The binder, an antibody Fv, covers a patch of the ICEBs1 excisionase from Bacillota made of loops and the helices beside them. Aromatic and aliphatic side chains share this surface with several charged ones. All structures and binding outcomes described here come from computation, not measurement.

Target sequence: MNAKTDDVFVRSAELQEMLGVKRTKAFLIIKQLNKELADKGYITIRGRVPRKYFYERLGIVGAKA

Starting design: VH: QVQLVQSGAEVKKPGSSVKVSCKASGGSVSDFIVSWVRQAPGQGLEWMGWILPRFGVINYAQKFQGRVIITADESSNTAYMELNSLKSEDTAVYYCAKERVIYDAEGYLTRDIPLDIWGQGTMVTVSS VL: DIVLTQTPLSLPVSLGDQASISCRSSQSLLDSDGNTQLHWYLQKPGQSPKLLIYKASNRASGVPDRFSGSGSGTDFTLKISRVEAEDLGVYFCSQSLRPSSDTFGAGTKLELK

Folding the sequences together gives this model.
């Protein structure tokens, strides 16, 4: 496992800024997206969601690789 | 190769708690999943939960939710399982075991190789 | 919870026999990556379990090629082509489809006739 994971994940603060939502709603969005990933069998980390999944689920074009 | 060495056998009274240790060598406990599995005498295997310490990810089996606490201490390279409110049916051998995790081809964190290295087991006997 | 039903619960054999152990899952064990999250362990008397087969058909390191796993969806089989004395013990299937819901089958005891 590699320590270079920060670019891979979107955390609450970034999500709040990107979507214009407050901390409580940002937490709920992350929780919901992580539930979807967990239901698919992936390991999820509380408080952050994979950037790729976040962009795919929200339809954001131009997500970083 | 990773090795897991567990703490010694324990005899406990009903209502008390037990904390079993699982010390890793040959690798960092932070870099793999440590799972806890128990086996009552003459019975099958029962998964209790696991921890991936690097990210603080913990999953518990529903049956043990609220009674089990799984932790890890990087400085001692040791994982722990604490089971509270012990009953006679908690008499069992408790195992820790390692799972390998990877990022898959899509970049998602996944379990790769399940329970490939096991500790020697810790007998916990709960009796009056 | 995903229930794993193993058959038989006891399998008497002679050394040199072929042996076949079944594990049936209450749900498909195919994950979103196309991997089947069904695994097999052997527990010899007085020992910790050891991983034999993972993801239905992959032999773990050091496992002899007389062990093979097959199946998909809900029906899985572990085969031993020629049983040896060190193969005696209890075989468990397990599943790890979702992070919080691992389960084991009840076990199959492989024993001498």
């Amino acid at each position: 496992m590699n320590a270079k994971t920060d670019d891979v994940f979107v955390r609450s603060a970034e999500l709040q800024e990107m979507l214009g939502v407050k901390r409580t709603k940002a937490f709920l969005i992350i929780k919901q997206l992580n539930k979807e990933l967990a239901d698919k069998g992936y390991i999820t980390i509380r408080g952050r969601v994979p950037r790729k999944y976040f962009y795919e689920r929200l339809g954001i074009v131009g997500a970083k690789a | 190769q990773v090795q897991l060495v567990q703490s010694g056998a324990e005899v406990k009274k009903p209502g008390s708690s037990v904390k079993v240790s699982c010390k890793a060598s040959g690798g960092s406990v932070s870099d793999f999943i440590v799972s806890w599995v128990r086996q009552a005498p003459g019975q099958g295997l029962e998964w209790m939960g696991w921890i991936l310490p690097r990210f603080g990810v913990i999953n518990y089996a529903q049956k043990f939710q609220g009674r089990v606490i799984i932790t890890a201490d990087e400085s001692s390279n040791t994982a722990y399982m604490e089971l509270n409110s012990l009953k006679s049916e908690d008499t069992a051998v408790y195992y820790c075991a390692k799972e390998r995790v990877i990022y898959d081809a899509e970049g998602y964190l996944t379990r790769d190789i399940p329970l490939d290295i096991w500790g020697q087991g810790t007998m916990v006997t709960v009796s009056s | 919870d995903i229930v794993l039903t193993q058959t038989p619960l006891s399998l008497p054999v002679s050394l040199g026999d072929q042996a076949s152990i079944s594990c049936r899952s209450s749900q498909s064990l195919l994950d979103s990556d196309g991997n089947t999250q069904l695994h097999w362990y052997l527990q010899k008397p007085g020992q910790s379990p050891k991983l034999l087969i993972y993801k239905a058909s992959n032999r773990a390191s050091g496992v002899p090629d007389r062990f093979s796993g097959s199946g998909s969806g809900t029906d899985f089989t572990l085969k031993i082509s020629r049983v040896e004395a060190e193969d005696l013990g209890v075989y468990f299937c397990s599943q790890s489809l979702r992070p919080s819901s691992d389960t084991f089958g009840a076990g199959t005891k492989l024993e001498l006739k």

Residues are numbered sequentially along each chain, not by an antibody scheme.

## Candidate 1

Swapping light-chain Pro99 to His leaves predicted affinity about the same. A rigid CDR-L3 residue becomes a more flexible, polar one, but neither version can be placed reliably on the target. Pro99 stays.

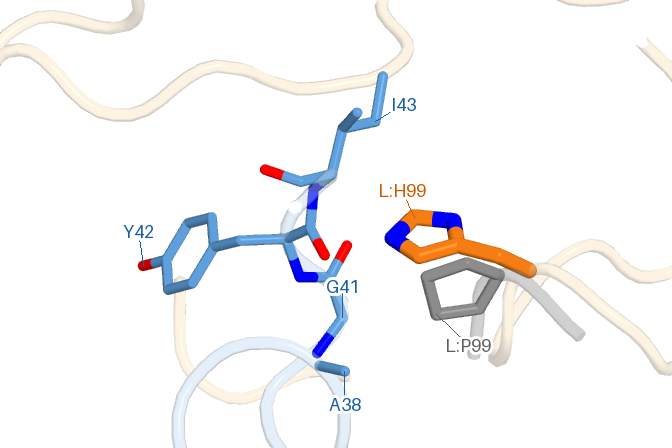
Light-chain Pro99 to His, with the old side chain gray, the new one orange, and target Ala38, Gly41, Tyr42 and Ile43 blue. Each close-up shows one of several predicted models, with close polar atoms joined by dashes; the discussion ignores those that don't recur across predictions.

## Candidate 2

Heavy-chain Phe55 to Thr brings a predicted loss and is dropped. Removing this CDR-H2 ring may cost useful hydrophobic surface, though there are no dependable contacts to confirm it.

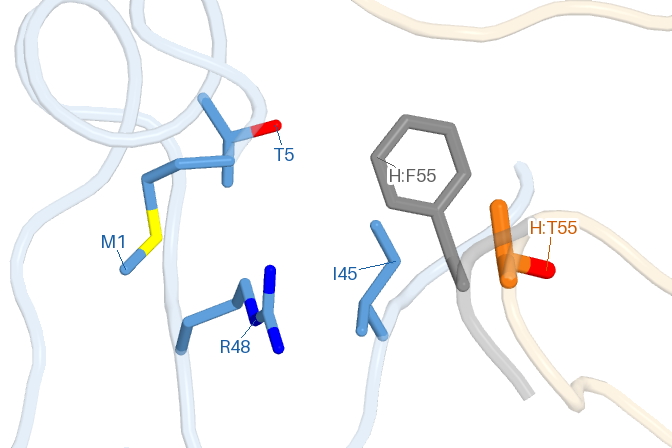
Heavy-chain Phe55 to Thr, with target Met1, Thr5, Ile45 and Arg48.

## Candidate 3

With heavy-chain Arg54 to Lys, predicted affinity is essentially unchanged. The swap preserves a positive charge in CDR-H2, and the binding geometry remains uncertain. Arg54 is retained.

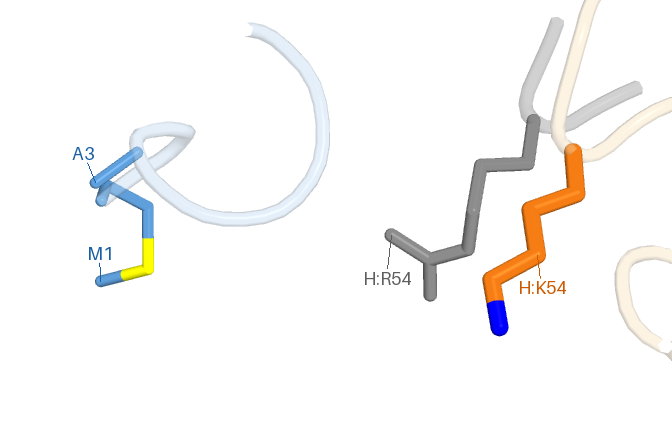
Heavy-chain Arg54 to Lys, with target Met1 and Ala3.

## Candidate 4

Heavy-chain Asp31 to Asn and Leu109 to Val together give no clear predicted change. Contacts can now be described, however: Val109 in CDR-H3 rests against target Ile43, and their backbones share a hydrogen bond. Asn31 in CDR-H1 has no consistent target partner. Neither swap is kept.

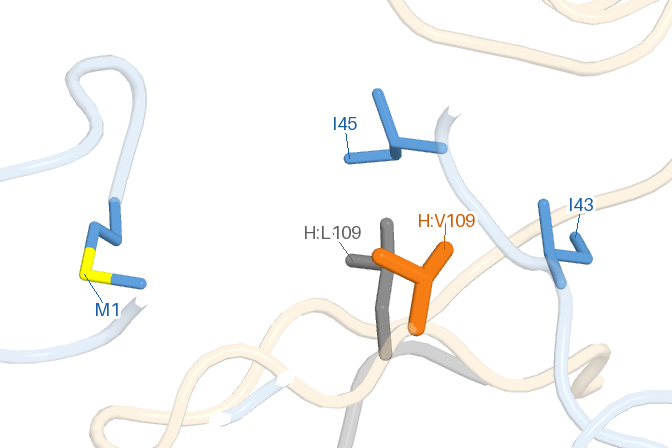
Heavy-chain Leu109 to Val, with target Met1, Ile43 and Ile45.

## Candidate 5

Predicted affinity holds roughly level with light-chain Leu97 to His. This CDR-L3 position becomes more polar, but the complex is too uncertain to assign contacts. Leu97 remains.

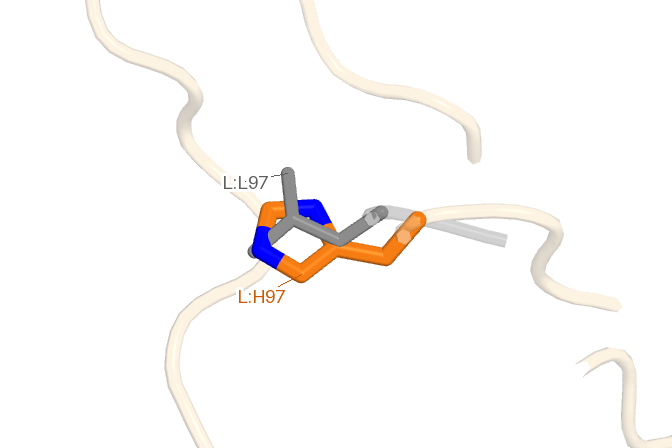
Light-chain Leu97 to His, with no target residue near enough to draw.

## Candidate 6

Light-chain Asp33 to Gly makes little difference to predicted affinity and is set aside. Removing this acidic side chain from CDR-L1 leaves the binder's placement unresolved.

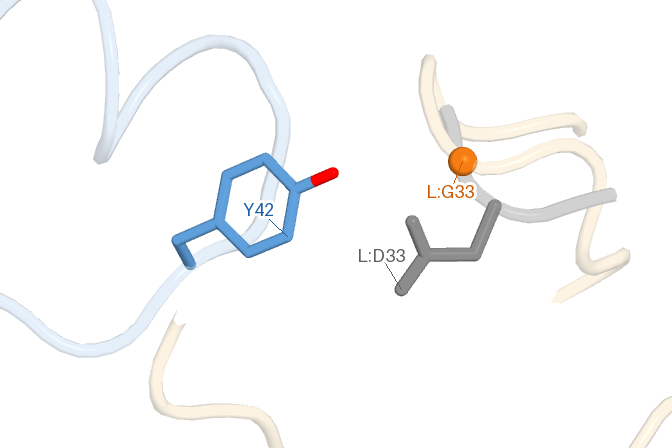
Light-chain Asp33 to Gly, with target Tyr42.

## Candidate 7

Light-chain Asp33 to Asn yields neither a predicted gain nor a loss. Asn keeps the size of Asp without its charge, and the placement is still unclear. Together with the Gly result, this suggests the charge matters little in the starting design, which remains the best design so far.

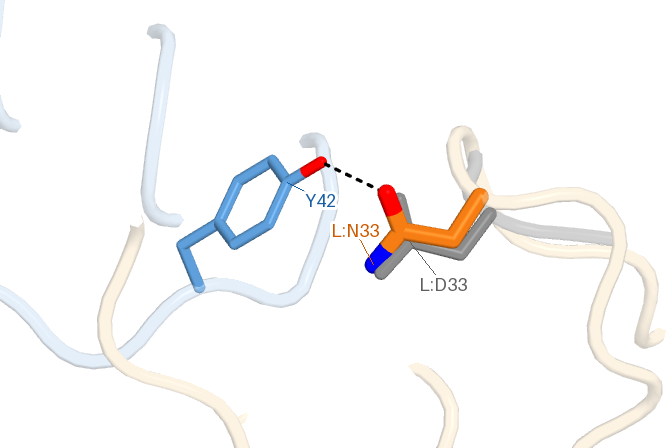
Light-chain Asp33 to Asn, with target Tyr42.

## Candidate 8

Pairing heavy-chain Tyr108 to Lys with light-chain Pro99 to Trp lowers predicted affinity. CDR-H3 trades an aromatic ring for a charge while CDR-L3 gains bulk. No reliable structure explains the loss, and either swap could be responsible. Both are discarded.

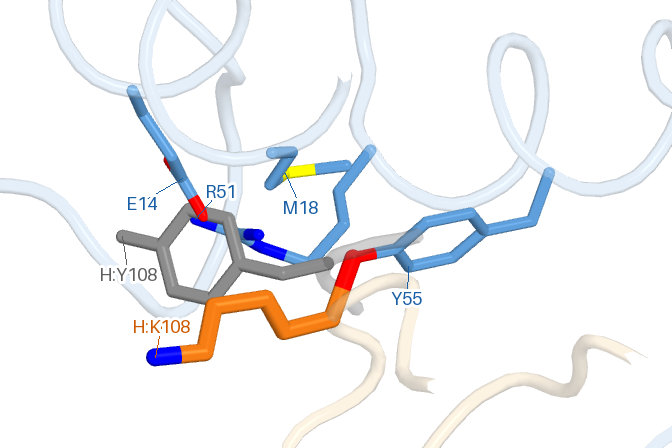
Heavy-chain Tyr108 to Lys, with the old binder laid onto the new pose and target Glu14, Met18, Arg51 and Tyr55 drawn.

## Candidate 9

Light-chain Asp31 to Met produces a predicted gain. The previously uncertain complex now has a defined geometry, with Met31 in CDR-L1 lying against target Gly41 and Tyr42. A flexible, nonpolar side chain probably suits the exposed backbone and aromatic ring better than a carboxylate, which is costly to strip of water. This becomes the best design so far.

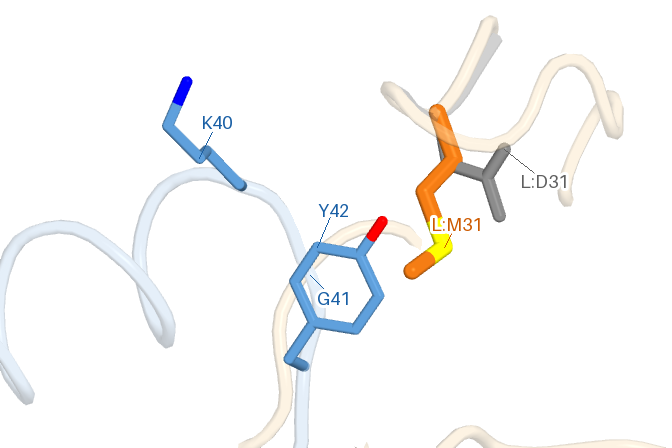
Light-chain Asp31 to Met, with target Lys40, Gly41 and Tyr42.

## Candidate 10

After light-chain Leu97 to Phe, predicted affinity is lower. Leu only grazes target Gly41, and Phe brushes Asp39, Lys40 and Gly41 without settling against them. This charged stretch seems to offer a large ring little to hold. Leu97 stays.

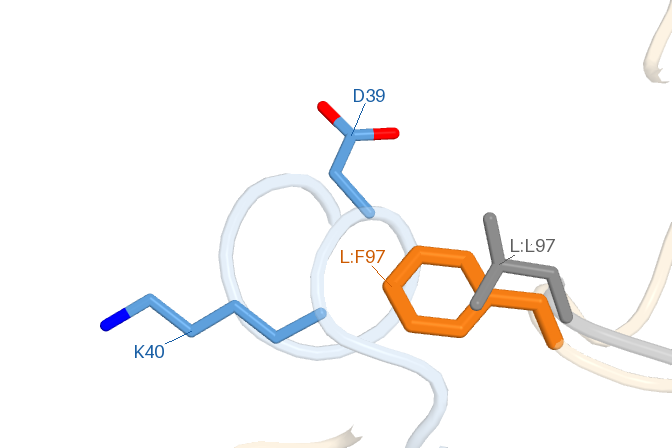
Light-chain Leu97 to Phe, with target Asp39 and Lys40.

## Candidate 11

Heavy-chain Val57 to Tyr and light-chain Pro99 to Asp cause a large predicted loss. Beforehand, Val57 sits against target Ile45, and Pro99 against target Ala38 and Gly41. Afterwards, the binder cannot be placed reliably. Crowding by Tyr or an acid at a nonpolar contact could be the cause, but the effects cannot be separated. Neither swap is kept.

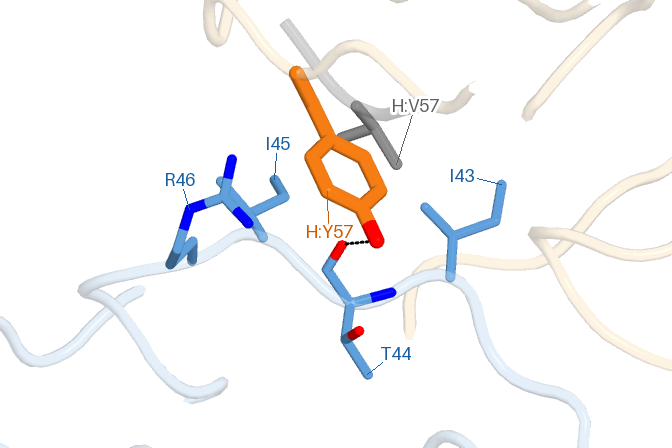
Heavy-chain Val57 to Tyr, with target Ile43, Thr44, Ile45 and Arg46.

## Candidate 12

With heavy-chain Ala105 to Ser and Thr110 to Arg, predicted affinity is much higher. Ser105 lightly touches target Val8, whereas Ala had no lasting contact. Arg110 lies against target Tyr42 as Thr did, and its longer side chain may cover the ring better.

Elsewhere, heavy-chain Val57 gains contact with target Ile43, and heavy-chain Tyr108 forms a hydrogen bond to the backbone of target Tyr53. This suggests a closer overall fit, though neither swap can be credited alone. Both carry forward.

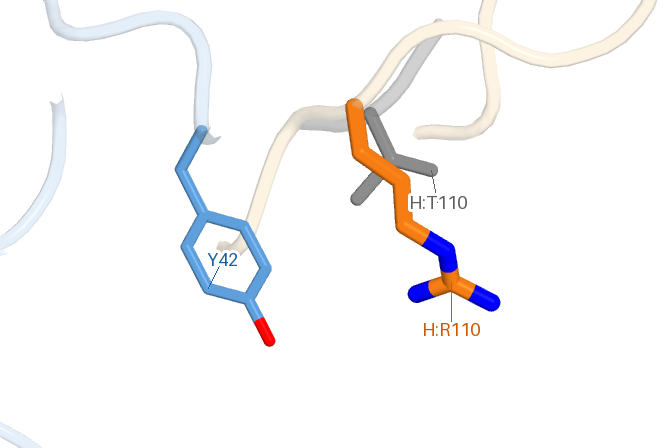
Heavy-chain Thr110 to Arg, with target Tyr42.

## Candidate 13

Heavy-chain Leu109 to Tyr raises predicted affinity. The backbone hydrogen bond to target Ile43 persists, while side-chain packing shifts from Ile43 to target Phe9 and Ile45. The ring plausibly spans these two hydrophobic residues better than Leu can.

Heavy-chain Val101 now meets target Ile43, and light-chain Ser32 hydrogen-bonds to target Tyr42, while heavy-chain Tyr103 loses contact with target Phe9. Tyr109 joins the best design so far.

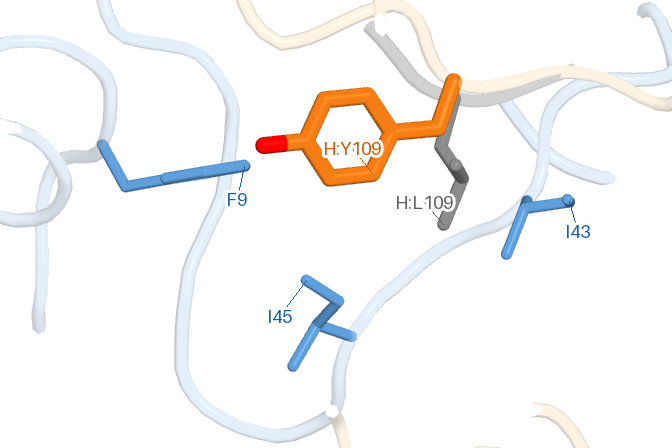
Heavy-chain Leu109 to Tyr, with target Phe9, Ile43 and Ile45.

## Candidate 14

Heavy-chain Ser105 to Thr and Gly107 to Ser give a steep predicted loss. Ser105 had skimmed target Val8, and Gly107 target Val8, Phe9 and Pro50, but the new complex has no dependable geometry. Such faint contacts hardly explain the drop. CDR-H3 may need glycine's backbone freedom, or may lack room for either larger side chain. Both swaps are dropped.

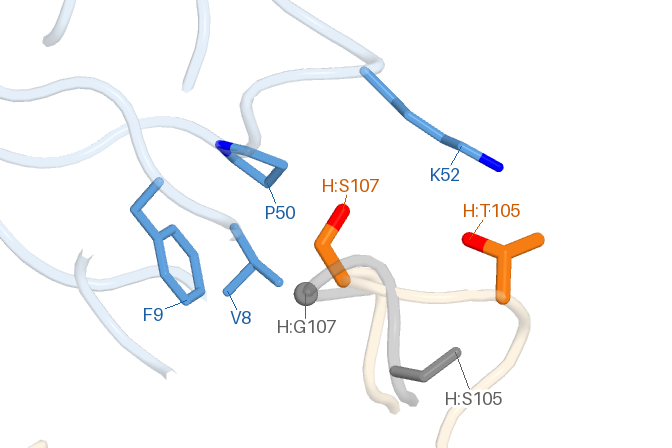
Heavy-chain Gly107 to Ser and Ser105 to Thr, with target Val8, Phe9, Pro50 and Lys52.

## Candidate 15

Swapping heavy-chain Tyr109 to Arg makes predicted affinity far lower. Arg still touches target Phe9 and Ile45 and keeps the backbone bond to Ile43, so the contact partners alone do not explain it. A charge against this hydrophobic patch probably carries a penalty that Leu, Val and Tyr avoid. Tyr109 stays.

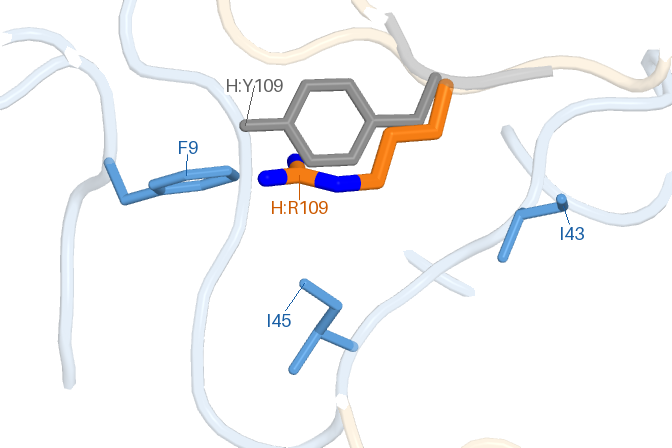
Heavy-chain Tyr109 to Arg, with target Phe9, Ile43 and Ile45.

## The final design

Candidate 13 is the best overall, with much higher predicted affinity than the start and a confidently modelled interface. It carries light-chain Asp31 to Met and heavy-chain Ala105 to Ser, Leu109 to Tyr and Thr110 to Arg.

Final sequence: VH: QVQLVQSGAEVKKPGSSVKVSCKASGGSVSDFIVSWVRQAPGQGLEWMGWILPRFGVINYAQKFQGRVIITADESSNTAYMELNSLKSEDTAVYYCAKERVIYDSEGYYRRDIPLDIWGQGTMVTVSS VL: DIVLTQTPLSLPVSLGDQASISCRSSQSLLMSDGNTQLHWYLQKPGQSPKLLIYKASNRASGVPDRFSGSGSGTDFTLKISRVEAEDLGVYFCSQSLRPSSDTFGAGTKLELK

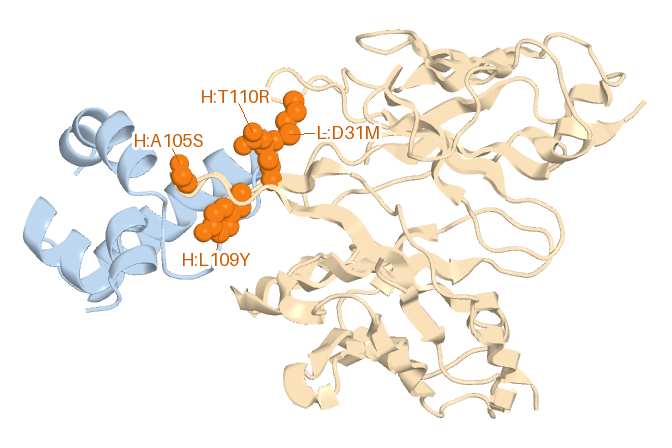
The whole final complex, with the target pale blue, the binder pale orange and side chains that differ from the start as orange spheres.

## What this target wants

The predictions favor aromatic and nonpolar coverage of the target loop from Gly41 to Ile45, centered on CDR-H3. Heavy-chain position 109 does best with Tyr, which reaches target Phe9 and Ile45 while its backbone pairs with Ile43. Heavy-chain Tyr108 nestles among target Leu37, Tyr42, Lys52 and Tyr53, and heavy-chain Glu106 forms a salt bridge with that lysine. Heavy-chain Arg110, against target Tyr42, is favored together with heavy-chain Ser105. Heavy-chain Trp50, Phe55, Val57, Val101 and Arg111 together cover the two target isoleucines.

On the light chain, the predictions prefer Met to Asp at position 31, over target Lys40 to Tyr42. Light-chain Ser32 and Arg98 hydrogen-bond to the target backbone at Lys40 and Asp39 respectively, and light-chain Pro99 fits against target Ala38 and Gly41.

The predictions disfavor Arg at heavy-chain 109, a small polar residue at heavy-chain 55, and Phe at light-chain 97. Paired swaps also argue, less directly, against enlarging heavy-chain Val57, Ser105 or Gly107, putting a charge at heavy-chain 108, or placing Trp or Asp at light-chain 99.